Edits to a minibinder against a glyoxalase-like protein

The target was a glyoxalase-like domain containing protein from Sporomusaceae.

Target sequence: MENKIKYVYSTLLAKEWRNLANFYIDVFQCRPRSSEFYFSGKWLDELTRLEDAGINGIQLILPGYEDGPTIEIISYDQTSLRKHDIIPNLQGVTSLVFHVDSVDNILQKALGYGGQQFGATVTETLDNLGKFTAVYIRDPEGNIIEVVQFVK

Starting binder sequence: MREYLRKVAEKLENGEVKTLEEFVQLQRELAEKAIAFKRAVRASGKKTEEDKEIIKTFHDLVEEIIFQMGENGFEDELPFRGQPLYRARKAQ

Predicted structure:
């Protein structure tokens, strides 16, 4: 009768999953939930509609949580590369958002670990959010991250 | 390749892999070889019956490692994807 539903993880596909996982650990304080893994099999091929699929990667606990949800960072044996950069108005799942104590501190860490600043750092007042400082950055794989602090 | 896979299968059958570090190292090694093998097959443009058998053996060994990790007390180290696979086989 009742269908129980639980959010477990979201997946980022990476060319270099180890490097991307280290970025999220070092910059955003994600923590390994699993050892690194490799999965393959007919079940995976049927699930994905791929031939001879294999996934290699790790699951990381997101900051602020004890045991999950996680972000899963993987590469496929046959990773399909996008042809265009991810931009904020590209349809689909386009960004992650982290609330932090200091946008500038996180930005400097990100730059040191292979990230890039995408847009300007801004401070604004919004009716429902109060006063905030935010910046968009890219991780080493080009994904968009919004880093937000609420100004006192 | 067949000789390597036979040796991995024997290690697992004989219970020679026991610690988390040993399982992780074996899985990493197996993954690297599986990825390289599948890429070589794709590049050749031809997948022989022997290639199919080798790929299936990779799949079977990957599943065996997951199962033995659970049996050696490392179920909680399996990613959320892997826990159903272990539990399904254990229920058999």
């Amino acid at each position: 009768m009742e269908n129980k539903i639980k959010y477990v993880y979201s997946t980022l596909l990476a060319k270099e999953w180890r490097n991307l996982a280290n970025f999220y650990i070092d910059v955003f304080q994600c923590r390994p939930r699993s050892s690194e893994f490799y999965f393959s099999g007919k079940w995976l091929d049927e699930l994905t509609r791929l031939e001879d699929a294999g996934i290699n990667g790790i699951q990381l606990i997101l900051p602020g949580y004890e045991d999950g949800p996680t972000i899963e960072i993987i590469s496929y044996d046959q990773t399909s590369l996008r042809k265009h950069d991810i931009i904020p108005n590209l349809q689909g799942v386009t960004s992650l958002v982290f609330h932090v104590d200091s946008v500038d501190n996180i930005l400097q860490k990100a730059l040191g670990y292979g990230g890039q600043q995408f847009g300007a750092t801004v401070t604004e007042t919004l009716d429902n959010l109060g006063k905030f400082t935010a910046v968009y950055i890219r991780d080493p794989e080009g994904n968009i991250i919004e880093v937000v602090q609420f100004v006192k | 390749m067949r000789e390597y896979l036979r040796k991995v299968a024997e290690k697992l059958e004989n219970g020679e892999v026991k610690t988390l570090e040993e399982f992780v190292q074996l899985q990493r090694e197996l993954a690297e070889k599986a990825i390289a093998f599948k890429r070589a097959v794709r590049a050749s443009g031809k997948k022989t019956e022997e290639d199919k058998e080798i790929i299936k053996t990779f799949h079977d060994l990957v599943e065996e490692i997951i199962f033995q990790m659970g049996e050696n007390g490392f179920e909680d180290e399996l990613p959320f994807r892997g826990q159903p696979l272990y539990r399904a086989r254990k229920a058999q």

Every structure and binding effect described here was computed, not measured.

1. The first candidate changed the binder's lysine 47 to glutamate and glutamate 77 to arginine, both in loops. Lys47 had formed salt bridges with target Glu51 and Asp52, and Glu77 a backbone hydrogen bond with target Ser35. It scored below the starting design, which remained the reference. Arg77 kept the backbone bond, but Glu47 sat near target Asp52, so lost salt bridges and charge repulsion were the likelier causes.

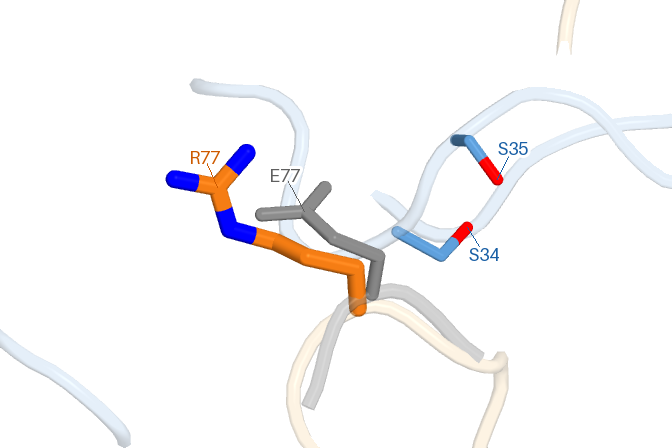
Glutamate 77 to arginine beside target Ser34 and Ser35, with the old side chain gray, the new one orange and target residues blue. Only one of the repeated predictions is pictured each time, with dashes for its possible hydrogen bonds; the description keeps to bonds found in a majority of the models.

2. Alanine 31, resting against target Tyr38 from helix 2, was changed to threonine. The predicted effect was negative. Thr31 still met the ring, but binder Gln27 lost its contacts with target Phe37 and Tyr38, suggesting that the branched side chain disturbed the helix's fit.

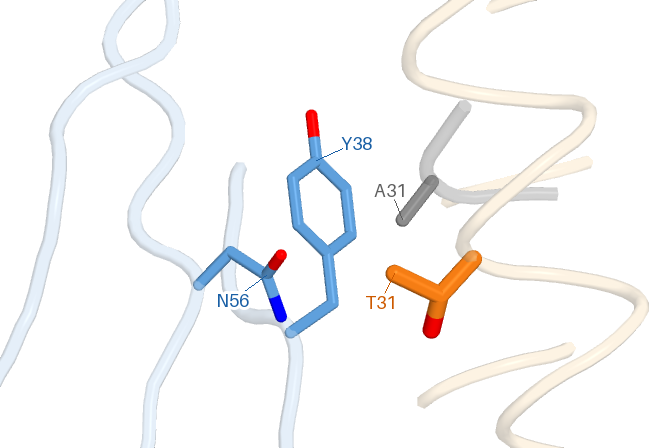
Alanine 31 to threonine, with target Tyr38 and Asn56.

3. This candidate combined glutamate 77 to leucine with arginine 81 to isoleucine. Glu77 had bonded to target Ser35; Arg81, in helix 4, had touched target Phe39 and Ile55 and formed a salt bridge with Glu72. It ranked about level with the reference, and neither edit was kept. Leu77 preserved the backbone bond, while Ile81 met target Phe39 and Trp43, perhaps offsetting the lost salt bridge with nonpolar contact.

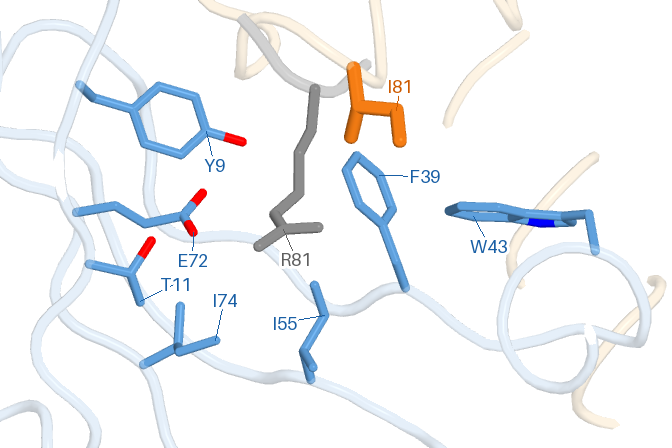
Arginine 81 to isoleucine, with target Phe39, Trp43, Ile55 and Glu72.

4. The sole edit was aspartate 76 to glutamate, at a loop residue whose backbone had hydrogen-bonded to target Arg33. The candidate scored above the reference and replaced it. Glu76 only grazed that arginine, so the contacts did not explain the gain.

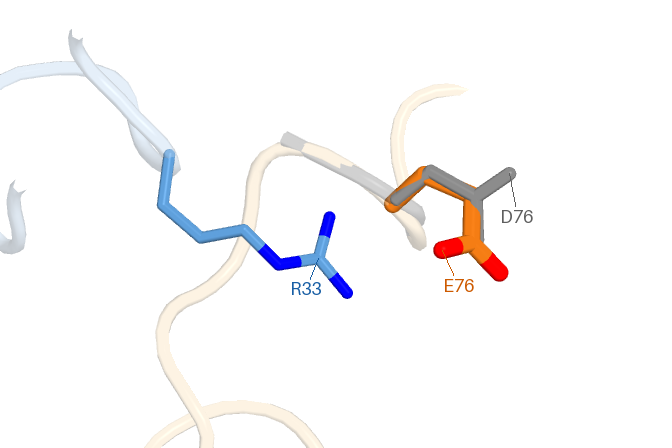
Aspartate 76 to glutamate, with target Arg33.

5. Helix 2 received two edits, arginine 28 to methionine and alanine 31 to tyrosine. Arg28 had formed a salt bridge with target Glu36 near the like-charged Arg18, and Ala31 had touched target Tyr38. The candidate ranked far worse and could not be placed reliably on the target. Crowding at position 31, loss of the salt bridge or both may have been responsible.

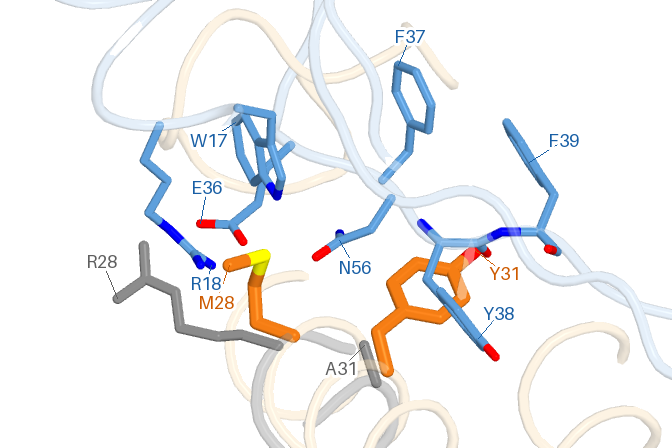
Arginine 28 to methionine and alanine 31 to tyrosine, laid onto the reference pose beside target Arg18, Glu36 and Tyr38.

6. Histidine 59 to asparagine was paired with glutamate 77 to asparagine. His59, in helix 3, had lain against target Ser40 and Gly41, and Glu77 had hydrogen-bonded to target Ser35. The predicted effect was positive, and both edits entered the reference. Asn59 retained the contacts and added a hydrogen bond to target Ser40, while Asn77 paired backbones with target Ser35. The compact amide at 59 plausibly suited the serine, although neither edit was tested alone.

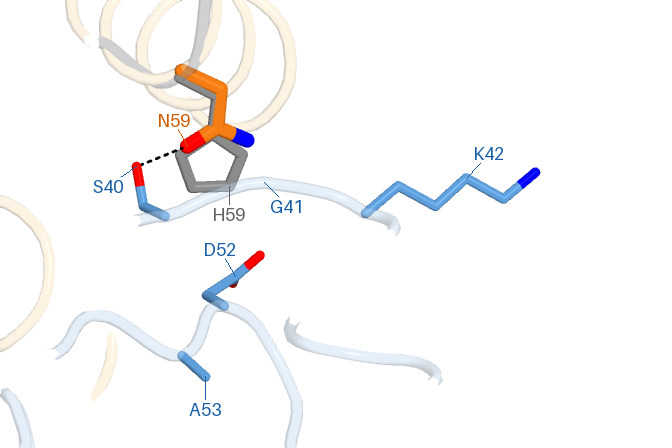
Histidine 59 to asparagine, with target Ser40 and Gly41.

7. Lysine 47 to leucine altered the binder's salt-bridge partner for target Glu51 and Asp52. This candidate ranked worse. Leu47 merely brushed target Glu51. Since a neutral replacement also carried a cost, the acidic patch appeared to reward a positive charge.

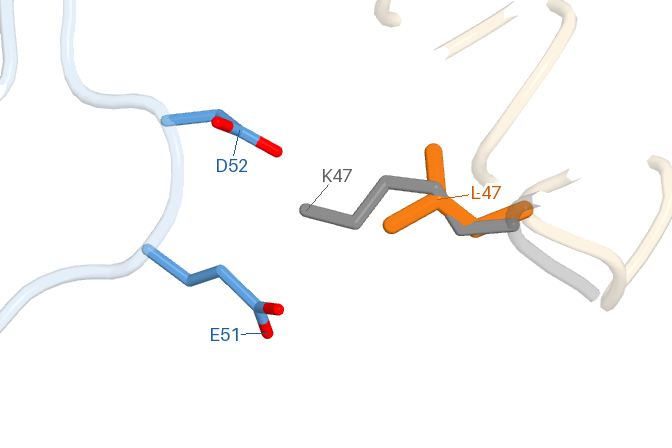
Lysine 47 to leucine, with target Glu51 and Asp52.

8. The edits were lysine 47 to phenylalanine and asparagine 59 to phenylalanine. Lys47 had paired with target Glu51 and Asp52, and Asn59 had hydrogen-bonded to target Ser40. The candidate scored far below the reference. Phe47 found no lasting partner, and Phe59 touched target Ser40, Gly41 and Trp43 without the hydrogen bond. The added aromatic contact apparently could not repay polar losses at both sites.

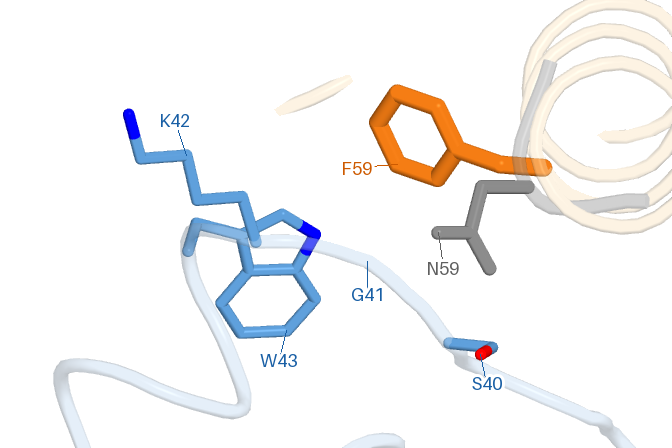
Asparagine 59 to phenylalanine, with target Ser40, Gly41 and Trp43.

9. Arginine 28 to asparagine came with alanine 31 to tryptophan, replacing residues that had contacted target Glu36 and Tyr38, respectively. The predicted effect was negative. Asn28 hydrogen-bonded to target Arg18 and Glu36, and Trp31 spread across target Tyr38, Gly54, Ile55, Asn56, Tyr76 and Asp77. However, binder Gln27, Ala34 and Ile35 lost interactions with target Tyr38, so the large ring may have gained its contacts by displacing its neighbors.

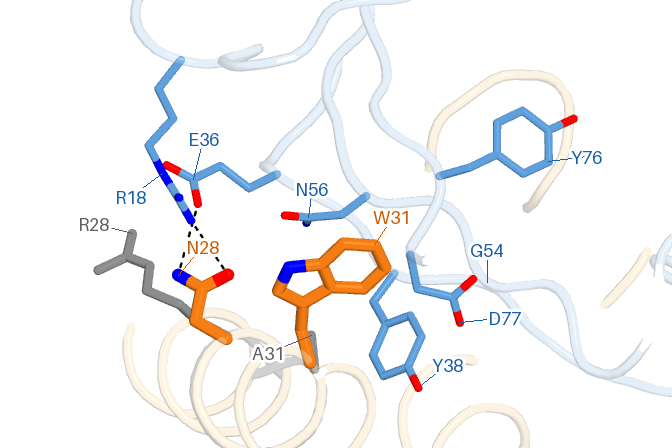
Arginine 28 to asparagine and alanine 31 to tryptophan, with target Arg18, Glu36, Tyr38 and Asn56.

10. This candidate changed lysine 38 to proline in helix 2 and methionine 69 to leucine in helix 3. Lys38 had hydrogen-bonded to target Tyr38 and Asp52 and formed a salt bridge with target Asp77; Met69 had scarcely reached target Ser35. It ranked far worse, with no dependable binding arrangement. Proline probably disrupted the helix as well as removing the lysine's polar network, though its effect was not isolated.

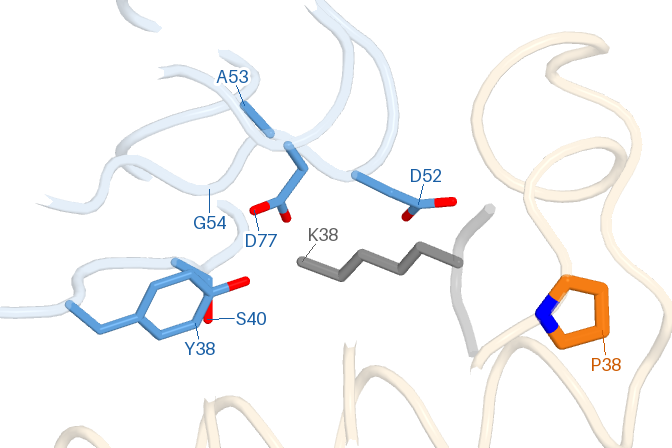
Lysine 38 to proline, laid onto the reference pose beside target Tyr38, Asp52 and Asp77.

11. Proline 79 to alanine was combined with proline 84 to leucine. Pro79, in a loop, had touched target Ser34, Phe37, Phe39 and Gln59, whereas Pro84, in helix 4, had no consistent target partner. The candidate ranked better and became the reference. Ala79 kept those contacts except the serine, and Leu84 stayed off the interface. The contacts offered no clear explanation, though removing prolines may have let the backbone settle more favorably.

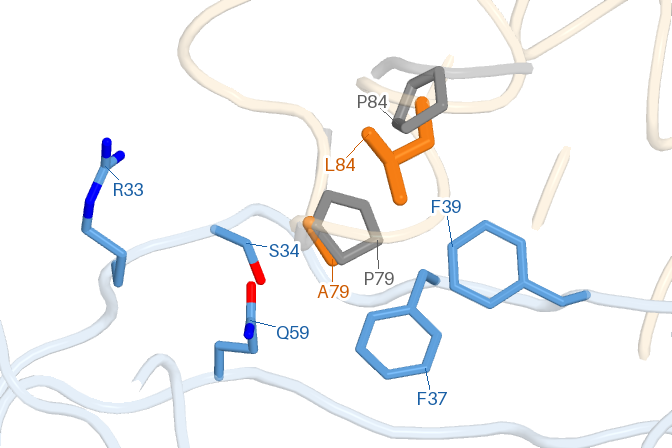
Proline 79 to alanine and proline 84 to leucine, with target Ser34, Phe37, Phe39 and Gln59.

12. Glutamine 25 to glutamate accompanied glutamate 76 to aspartate. Gln25, in helix 2, had made no regular target contact, and the Glu76 backbone had bonded to target Arg33. The predicted effect was roughly neutral, so the reference stood. Glu25 remained unengaged and Asp76 kept the bond. The earlier advantage of Glu76 may have depended on context or been masked by the second edit.

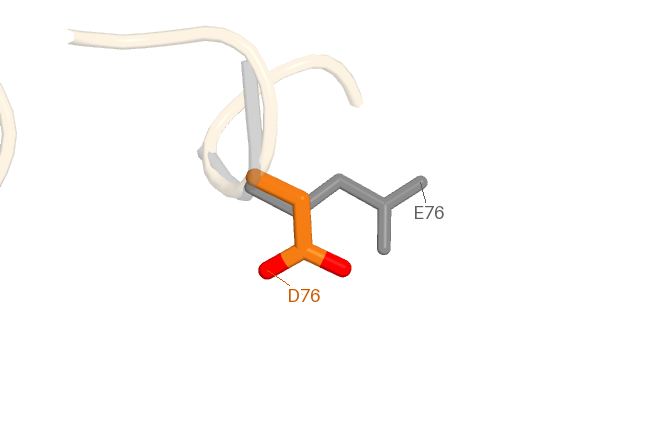
Glutamate 76 to aspartate, with no target residue near enough to draw.

13. The edits were glutamine 27 to valine in helix 2 and isoleucine 66 to methionine in helix 3. Gln27 had hydrogen-bonded to the backbone of target Glu36 and leaned on Phe37; Ile66 had touched target Phe39. The candidate scored far below the reference, and its placement was uncertain. Valine's side chain cannot make that hydrogen bond, a plausible cause, but Met66 could also have contributed.

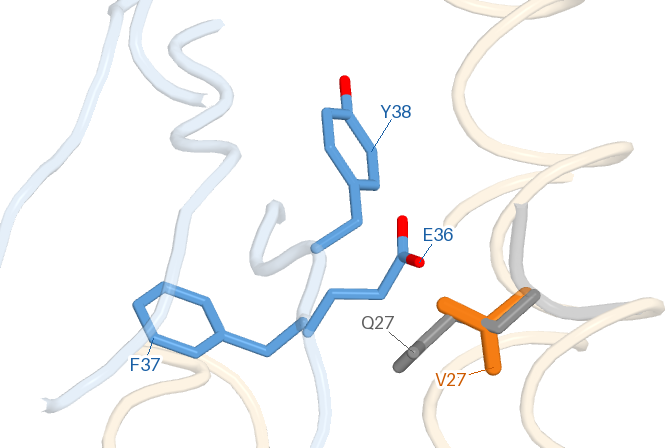
Glutamine 27 to valine, laid onto the reference pose beside target Glu36, Phe37 and Tyr38.

14. Isoleucine 35 to leucine was paired with leucine 85 to phenylalanine. Ile35, in helix 2, had met target Tyr38, and Leu85, in helix 4, target Phe39 and Trp43. The pair ranked worse. Leu35 shifted to target Asp77, and Phe85 held no stable contact. Both positions thus left aromatic partners, which probably cost hydrophobic packing.

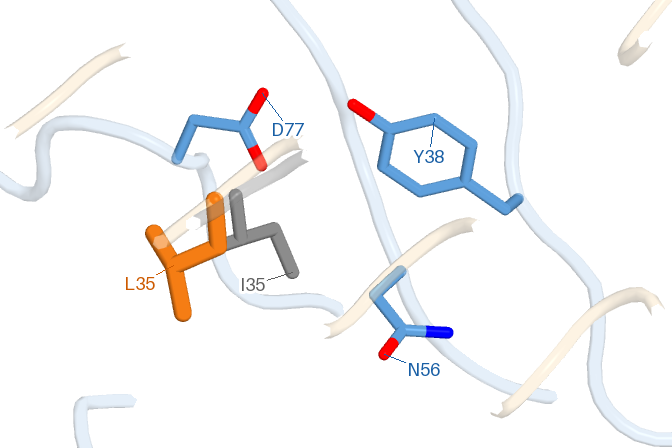
Isoleucine 35 to leucine, with target Tyr38, Asn56 and Asp77.

15. Alanine 31 to threonine, beside target Tyr38, was combined with phenylalanine 80 to leucine. Phe80, in helix 4, had covered target Val8 and Tyr9 and bonded through its backbone to target Gln59. The predicted effect was negative. Thr31 kept its contact, while Leu80 retained only target Tyr9. The smaller side chain may have filled the site less well, but Thr31 had been unfavorable alone, leaving the cost of Leu80 uncertain.

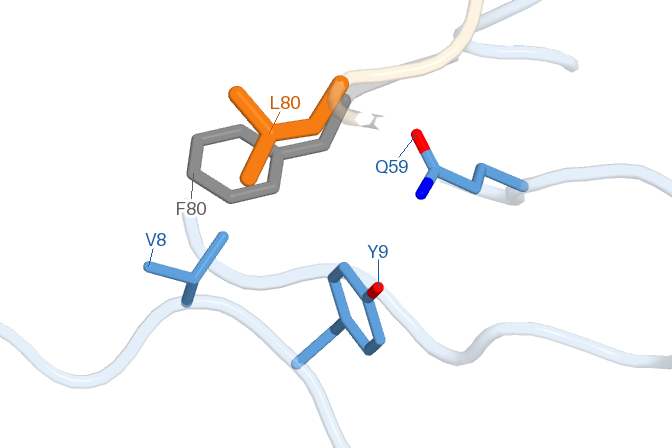
Phenylalanine 80 to leucine, with target Val8, Tyr9 and Gln59.

16. This candidate changed valine 62 to serine in helix 3 and glycine 82 to glutamate in helix 4. Val62 had sat against target Tyr38 and Phe39, and Gly82 had just reached the latter. It scored below the reference. Ser62 hydrogen-bonded to the backbone of target Tyr38 and Glu82 met target Phe37 and Phe39, while binder Gln27 and Ala79 lost contacts. These polar replacements were probably a poor match for the aromatic surface.

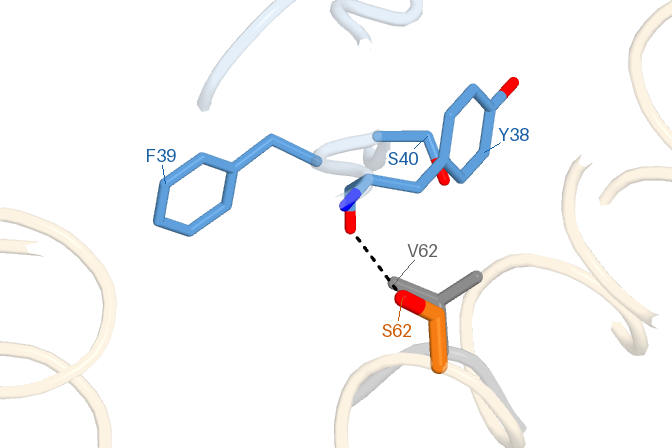
Valine 62 to serine, with target Tyr38, Phe39 and Ser40.

17. Glutamine 27 to methionine came with leucine 85 to tryptophan. Gln27 had engaged target Glu36 and Phe37, and Leu85 target Phe39 and Trp43. The candidate ranked worse. Met27 moved to target Tyr38 without a hydrogen bond, and Trp85 made no persistent contact. This suggested again that position 27 needed its amide and that large rings fitted poorly at 85, although the effects were not separated.

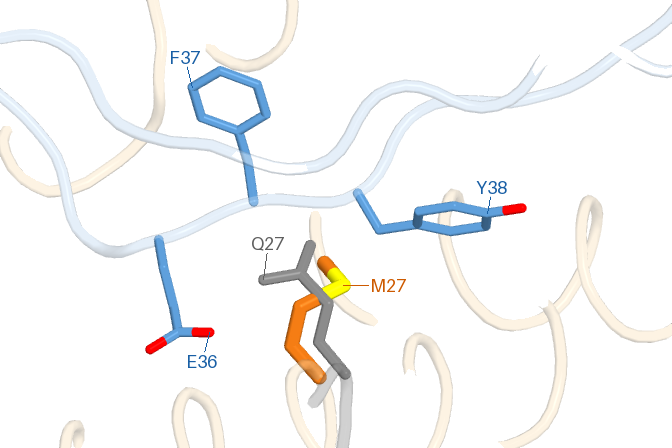
Glutamine 27 to methionine, with target Glu36, Phe37 and Tyr38.

The best design was candidate 11, which ranked far better than the start and had a confidently predicted interface. It carried aspartate 76 to glutamate, histidine 59 to asparagine, glutamate 77 to asparagine, proline 79 to alanine and proline 84 to leucine.

Final binder sequence: MREYLRKVAEKLENGEVKTLEEFVQLQRELAEKAIAFKRAVRASGKKTEEDKEIIKTFNDLVEEIIFQMGENGFEENLAFRGQLLYRARKAQ

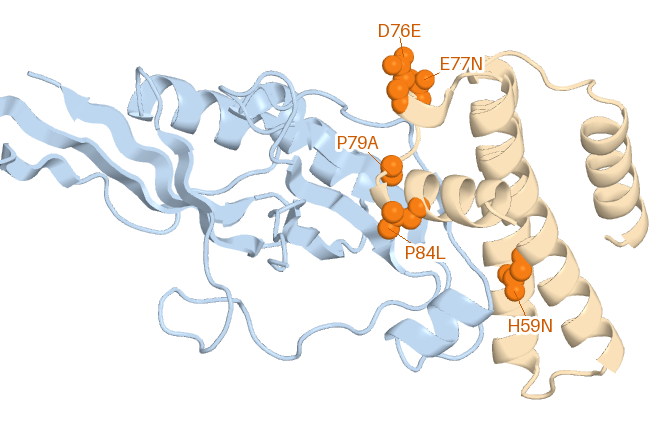
The final complex, with the target pale blue, the binder pale orange and side chains that differ from the start as orange spheres.

The predictions favored modestly sized nonpolar side chains against the target's aromatic Phe37, Tyr38, Phe39 and Trp43, supplied by binder Ala31, Ala34, Ile35, Val62, Ile66, Ala79 and Leu85. Binder Phe80 covered target Val8 and Tyr9. Around this core they favored positive charge facing target acids, most clearly binder Lys47 at target Glu51 and Asp52, and probably Lys38 and Arg28 at target Asp77 and Glu36. The salt bridge of binder Arg81 seemed more replaceable. Amides suited binder positions 27 and 59, while 76 and 77 bonded mainly through their backbones.

The predictions disfavored enlarging binder Ala31 or removing the positive charge at 47. On the weaker evidence of paired edits, they also disfavored proline at 38, nonpolar residues at 27, large rings at 59 or 85, and polar replacements at 62 and 82.